The target is ribosome-binding factor A from Spirochaetota.

Target sequence: MPELRLKKVETLLQQEISIMINTNKVKDPRVSTLISVFRAEVSKDLNYAKIYVSGMVEEEQIEKSVHALNHAAGFIQAMLRKRLRIKKIPRLSFFQDRSIEEGFIINKKIEGLIS

Starting binder sequence: DEDEEETEKLFEEFEELLEELAKVTSLDAASELYAELDDIAMKIIKVLKRRFKKAKKSKNAKKKIKKILKEYKKLKMLKFLQNLIFTAIYLANQ

Structure prediction before any mutation:
Amino acid sequence: MPELRLKKVETLLQQEISIMINTNKVKDPRVSTLISVFRAEVSKDLNYAKIYVSGMVEEEQIEKSVHALNHAAGFIQAMLRKRLRIKKIPRLSFFQDRSIEEGFIINKKIEGLIS
Amino acid sequence: DEDEEETEKLFEEFEELLEELAKVTSLDAASELYAELDDIAMKIIKVLKRRFKKAKKSKNAKKKIKKILKEYKKLKMLKFLQNLIFTAIYLANQ
Repeated sequence: MPELRLKKVETLLQQEISIMINTNKVKDPRVSTLISVFRAEVSKDLNYAKIYVSGMVEEEQIEKSVHALNHAAGFIQAMLRKRLRIKKIPRLSFFQDRSIEEGFIINKKIEGLIS
Repeated sequence: DEDEEETEKLFEEFEELLEELAKVTSLDAASELYAELDDIAMKIIKVLKRRFKKAKKSKNAKKKIKKILKEYKKLKMLKFLQNLIFTAIYLANQ
């Protein structure tokens, strides 16, 4: 089933990329080792993956880490190719998970209306 | 309501499996638990999105949205812990 294959790839990407980050394999001081992959979305053709990161650090540090991870995307893809025995490793784009930030903005508007 | 109860049950299941992951020493067993935890996380996200859509239309939208955001923050923290625990198991097996 294509859905099961995509899910397996998404899980592997979450595991392997989080390990690389937490064990400092990305060798860039802008990448905090206190972040990890929250969710991965892989395209149906396996050509692209969106990697959403979050962590226990300030938003500024997450943003710096995301920029650095995108600069390292080719390196990370190559490392995944060596570690994983799957035919196709998608091209990676990294994002800060903003679902919480969007909701936080809405919550602040509601609080303002009460005051 | 049913979606709030489902959310609570899914978080309990996630936390129980996370505790089990923390006890595992085998990388194969850890990989299986990791995948199960991801399945539950996806279910939580789906229920939270459904609740968010309903909450936007309700009388108590502010309270409901605030609760949903707190639950999503909790999931974010639990997923981070999942990754740290898995990394620790990975390192122990090197």

All structures and binding effects described here are computed predictions, and none has been measured.

## Position 56

What does K56I do in the binder's second helix? It brings a predicted gain. The lysine has no lasting contact with the target, while I56 forms a backbone hydrogen bond with target K109. That bond does not need an isoleucine side chain, so it hardly explains the gain. This variant becomes the reference, the design that new mutations are built on and compared with.

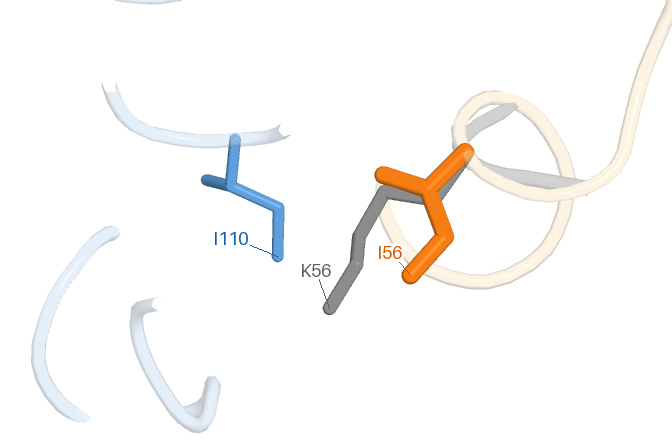
K56I near target I110, with the starting binder overlaid on the new pose, the old side chain gray, the new one orange and target residues blue. Throughout, dashed lines are the polar contacts of just the one model drawn; the text follows the consensus of the predictions, so the two can differ.

## Position 52

How does F52L fare, one turn away? Predicted affinity is about the same, and the reference stays. F52 lies against target I100 and F104, whereas the smaller leucine meets I110. One hydrophobic contact apparently substitutes for another.

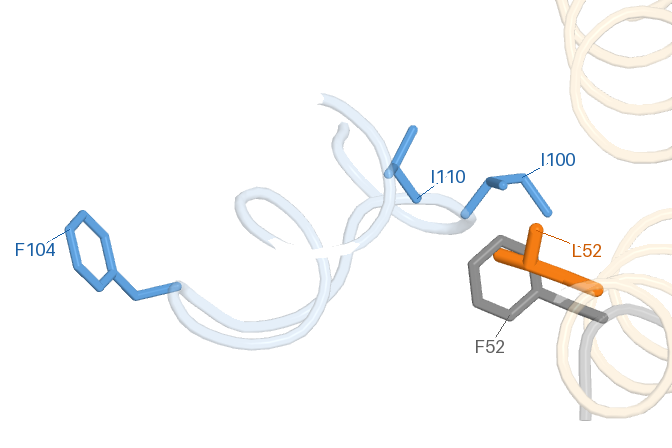
F52L with target I100, F104 and I110.

## Position 49

What follows from K49S in the same helix? It is expected to reduce affinity and is dropped. The lysine only grazes target S99, I100 and F104, but serine keeps no lasting contact at all. Reaching this loop probably takes a long side chain.

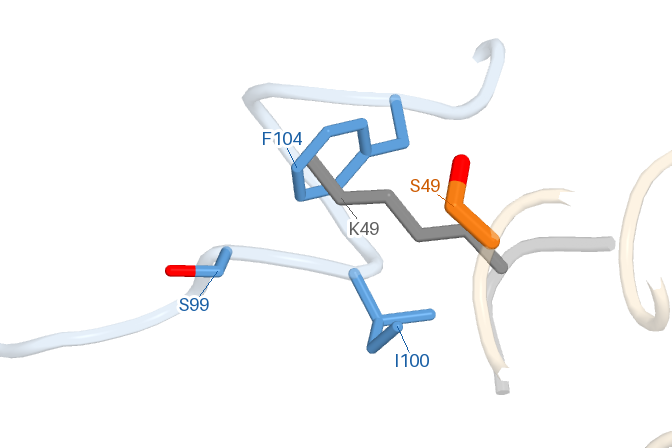
K49S with target S99, I100 and F104.

## Position 79

Does K79R, in the third helix, make a difference? The calculation shows no real change, so K79 stays. Both residues rest against target F38, and arginine adds a hydrogen bond to its backbone. Either long, positive side chain seems to fit.

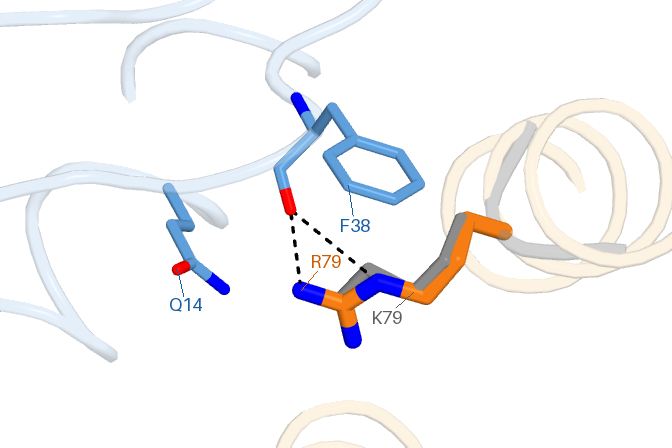
K79R with target Q14 and F38.

## Position 48

What is the effect of L48D in the second helix? The predicted loss is large, and the variant is discarded. L48 only brushes target I100, yet with aspartate no reliable binding arrangement emerges. A charge may be costly in these hydrophobic surroundings, or it may disturb the binder's own fold.

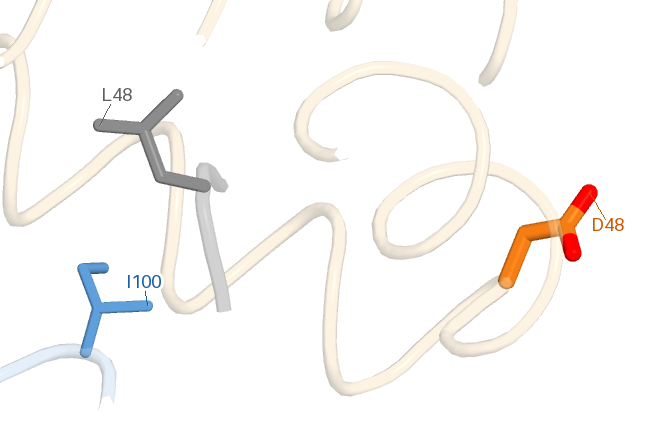
L48D near target I100, with the variant overlaid on the reference pose.

## Positions 48 and 83

How does L48M+N83L compare? It is strongly disfavored by the calculation and set aside. M48 settles against target I100. In the third helix, L83 touches target S18 and N22 but gives up asparagine's hydrogen bonds to S36 and the V37 backbone, and the binder shifts. Losing those bonds is a plausible cause, though neither mutation is tested alone.

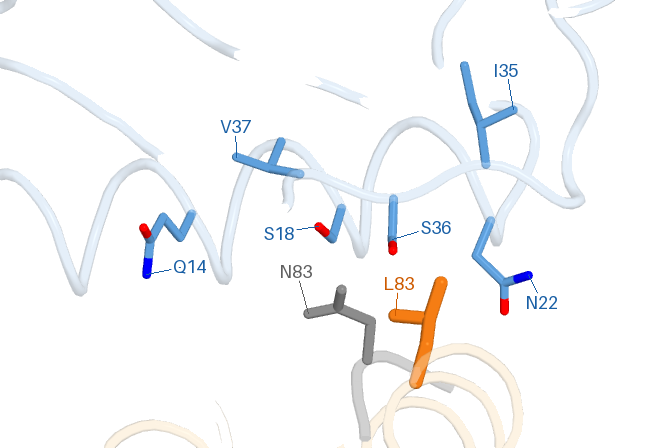
N83L with target Q14, S18, N22, I35, S36 and V37.

## Position 31

What does S31Y do early in the second helix? Expected affinity is essentially unchanged, and serine is kept. S31 is only loosely in touch with target Q15, while tyrosine lies against it and hydrogen-bonds to both Q15 and E16. Meanwhile binder N83 loses its bond to target S36, which may offset the additions.

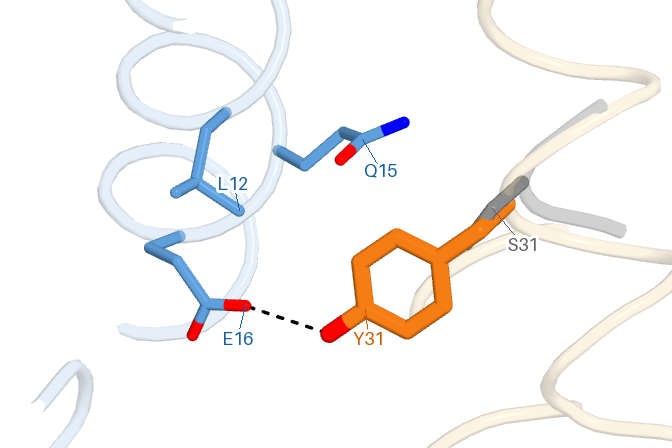
S31Y with target L12, Q15 and E16.

## Position 69

What comes of L69F in the third helix? It is expected to enhance affinity and joins K56I in the reference. Leucine touches target I114, and phenylalanine keeps that contact while extending to I100 and E101. Binder I45 and K49 also close in on target I100. The larger ring probably fills space beside this loop.

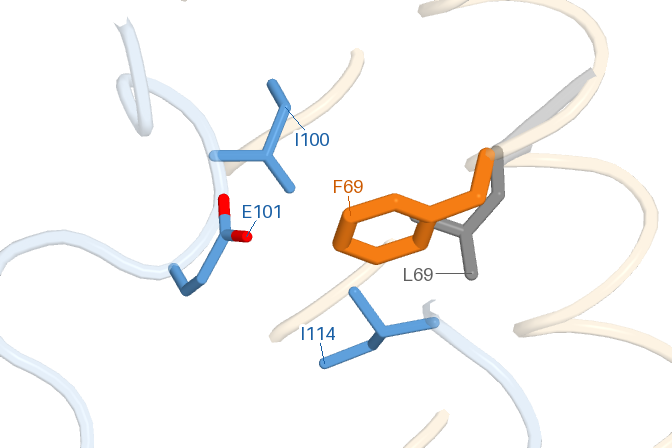
L69F with target I100, E101 and I114.

## Positions 56 and 69

What happens with I56V+F69A? The result is a predicted loss, so the reference stands. There, I56 meets target F104, and F69 spans I100, E101 and I114. Neither shorter replacement holds on to the target. Lost hydrophobic contact is a likely reason, but the two contributions cannot be separated.

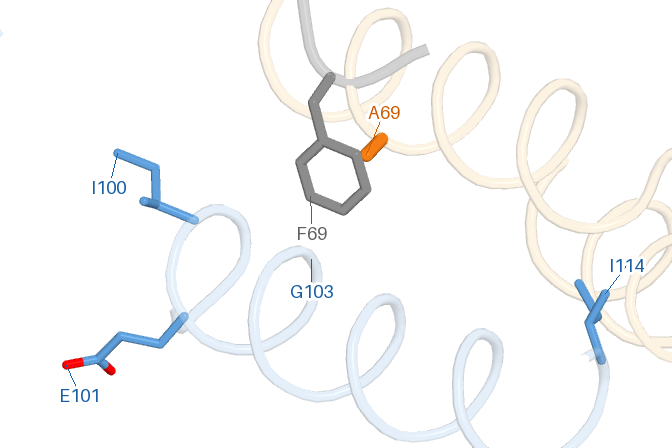
F69A with target I100, E101, G103 and I114.

## Positions 72 and 87

How does the third helix respond to Y72A+T87E? The pair is expected to reduce affinity sharply and is not kept. Y72 lies against target I100 and hydrogen-bonds to D97 and the S99 backbone, whereas alanine meets only F104 as the binder shifts. E87 retains threonine's contact with target I19 and adds N22 and T23. Removing the tyrosine may loosen an anchor, although the new charge could also contribute.

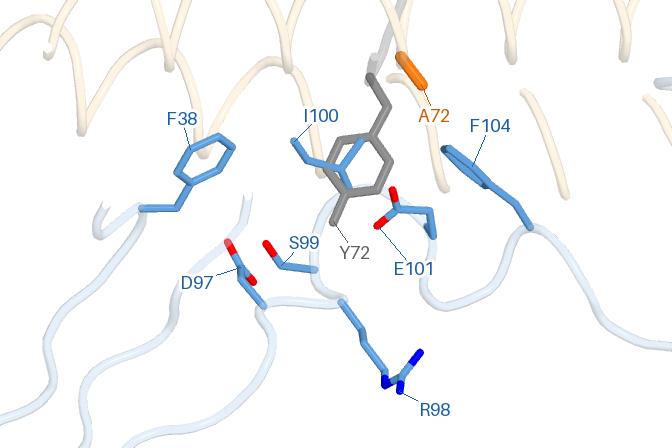
Y72A with target F38, D97, R98, S99, I100, E101 and F104.

## Positions 76 and 91

Where does K76L+L91Y, also in the third helix, lead? It gives a large predicted loss and is abandoned. Position 76 still touches target F38 and S54, and position 91 still touches T23. Some contacts disappear elsewhere, including binder Y34 with target T11, but the local contacts do not explain so large an effect.

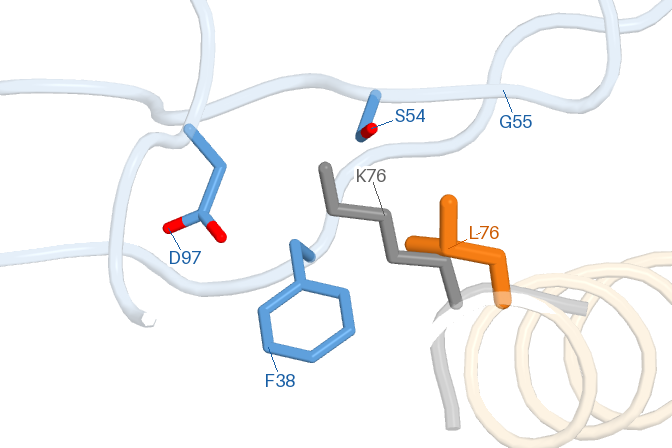
K76L with target F38, S54, G55 and D97.

## Position 69 again

What does F69I do? The calculation disfavors it, and phenylalanine stays. Isoleucine keeps target I114 but loses I100 and E101, and binder I45 parts from target S99 and I100. As with the original leucine, hydrophobic character without the ring's reach appears to be less useful.

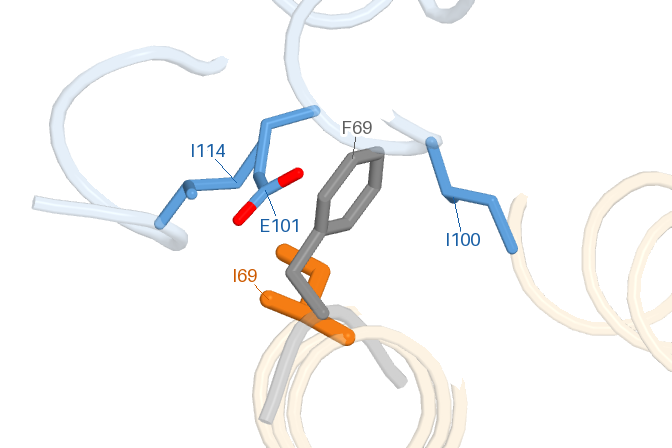
F69I with target I100, E101 and I114.

## Position 79 again

How does K79W fare? Predicted affinity falls steeply, so lysine is retained. In the current reference, K79 rests on target F38 and hydrogen-bonds to its backbone. Tryptophan spreads across target S36, V37 and F38 but loses that bond. Since arginine is tolerated, the site seems to prefer a flexible, positive hydrogen-bond donor to a rigid ring.

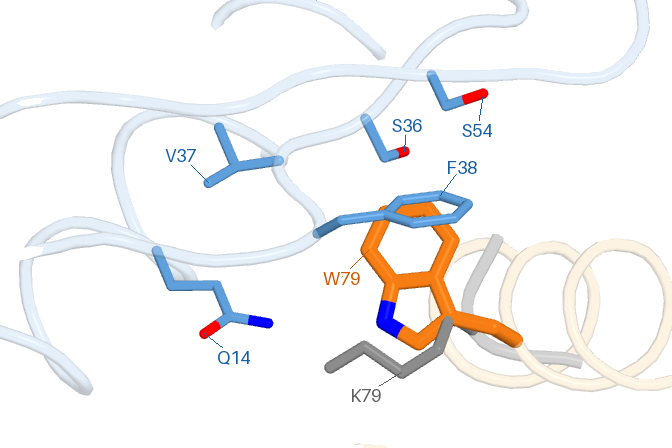
K79W with target Q14, S36, V37, F38 and S54.

## Positions 69 and 90

What is the outcome of F69V+Y90D? It is expected to reduce affinity and is not carried forward. V69 loses the ring's contacts with target I100, E101 and I114. Near the binder's end, D90 stays against target I19 and replaces tyrosine's hydrogen bond to target R83 with a salt bridge. The loss fits the pattern of smaller residues at 69, leaving the effect of Y90D unresolved.

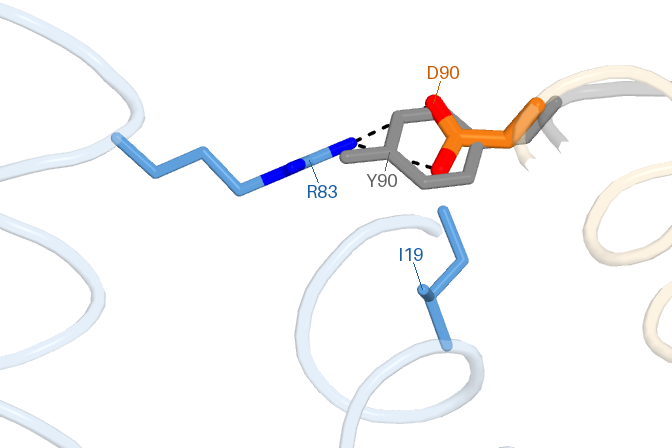
Y90D with target I19 and R83.

## Positions 31 and 41

What does S31D+A41N do in the second helix? The calculation favors it, and both mutations enter the reference. Where serine only grazes target Q15, D31 hydrogen-bonds to it and forms a salt bridge with K8. A41 has no lasting contact, but N41 bonds to the backbone of target F38. Binder D38 also gains a salt bridge with target K7. These short polar residues appear well matched to their partners, though neither can be credited alone.

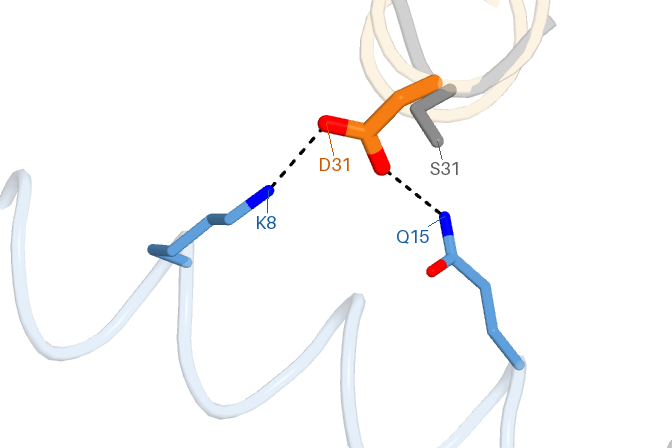
S31D with target K8 and Q15.

## Positions 34 and 45

How does Y34F+I45Q compare, in the same helix? A large predicted loss rules it out. F34 keeps tyrosine's contacts with target T11, Q14 and Q15. Q45 stays against target F38 and adds a hydrogen bond to R39, while binder K49 loses target E102 and F104. Placing a polar amide against the F38 ring may be costly, but this pair cannot establish that.

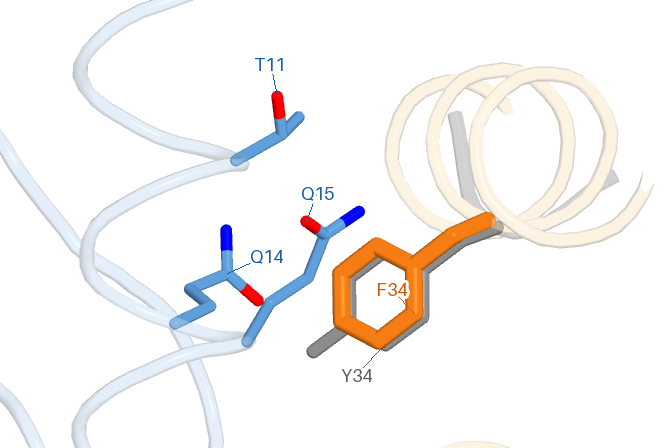
Y34F with target T11, Q14 and Q15.

## Position 83

What results from N83Y? It is strongly disfavored by the calculation, and asparagine remains. N83 hydrogen-bonds to target S18, S36 and the V37 backbone. Tyrosine keeps the V37 bond and gains one to Q14, but only touches the serines. Together with the earlier leucine variant, this suggests a site suited to a compact polar side chain.

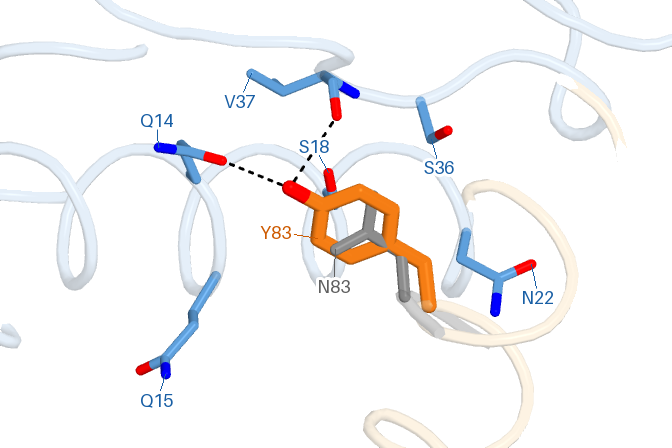
N83Y with target Q14, Q15, S18, N22, S36 and V37.

## Positions 49 and 76

Does K49R+K76R change anything? Predicted affinity holds level, and the lysines stay. R49 keeps the contact with target F104 and the bond to the E102 backbone, adding contact with I100 and a bond to the S99 backbone. Binder Y72, however, loses its own S99 bond. R76 meets target F38 and S54 as lysine does. Preserving length and charge seems sufficient for this pair.

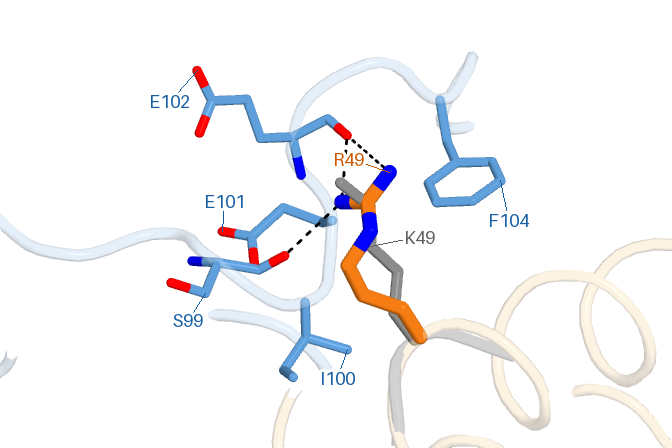
K49R with target S99, I100, E101, E102 and F104.

## Position 45

What does I45Q do by itself? It is expected to reduce affinity greatly and is discarded. Glutamine again touches target F38 and bonds to R39, and binder K49 again loses target E102 and F104. This mutation is thus enough for a large predicted loss without Y34F. The new bond apparently cannot make up for removing a hydrophobic partner of F38.

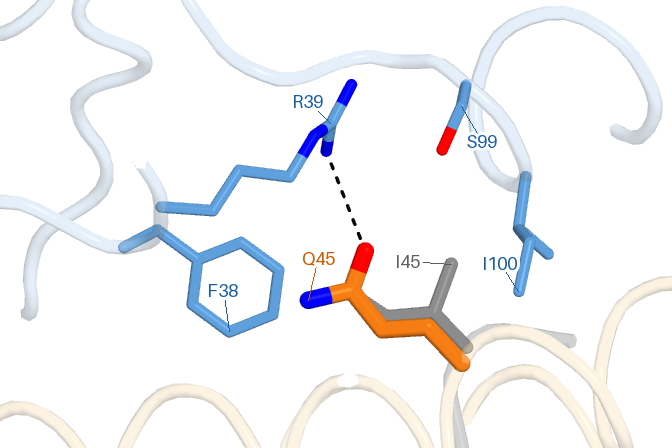
I45Q with target F38, R39, S99 and I100.

## What the predictions favor

The best design carries S31D+A41N+K56I+L69F. It shows a large predicted gain over the start, with a confidently modelled interface.

Final binder sequence: DEDEEETEKLFEEFEELLEELAKVTSLDAADELYAELDDINMKIIKVLKRRFKKAIKSKNAKKKIKKIFKEYKKLKMLKFLQNLIFTAIYLANQ

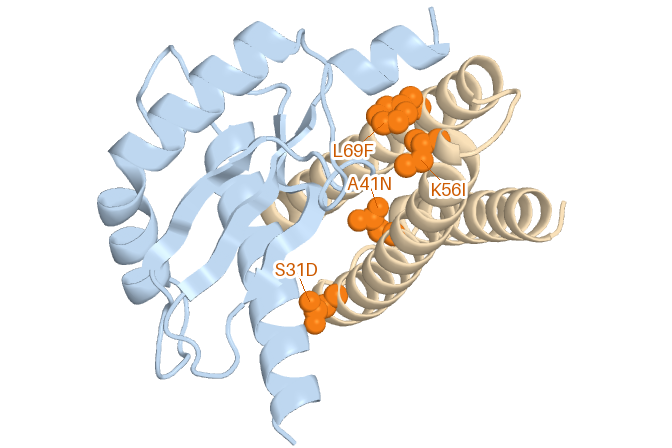
The final complex, with the target pale blue, the binder pale orange and the mutated side chains as orange spheres.

The predictions favor hydrophobic cover for target F38, I100 and F104. On the binder, that means isoleucine at 45, leucine at 48, phenylalanine or leucine at 52, isoleucine at 56 and the reach of phenylalanine at 69. Y72 combines such cover with hydrogen bonds, though its contribution is not isolated. Binder F80, F86 and Y90 extend the interface over target M56 and I19, but are not varied individually.

Polar positions appear to need a close match. The calculation favors a compact asparagine at binder position 83, facing target S18, S36 and V37, and long, positive side chains at 49 and 79. D31 and N41 are favored as a pair, with binder D31, D38 and D39 complementing target K7 and K8.

The changes to avoid, on these predictions, are glutamine at 45, aspartate at 48, serine at 49, smaller residues at 69, and bulky rings at 79 or 83. Extra contacts alone do not ensure a predicted gain, especially when they replace a well-placed hydrogen bond or hydrophobic side chain.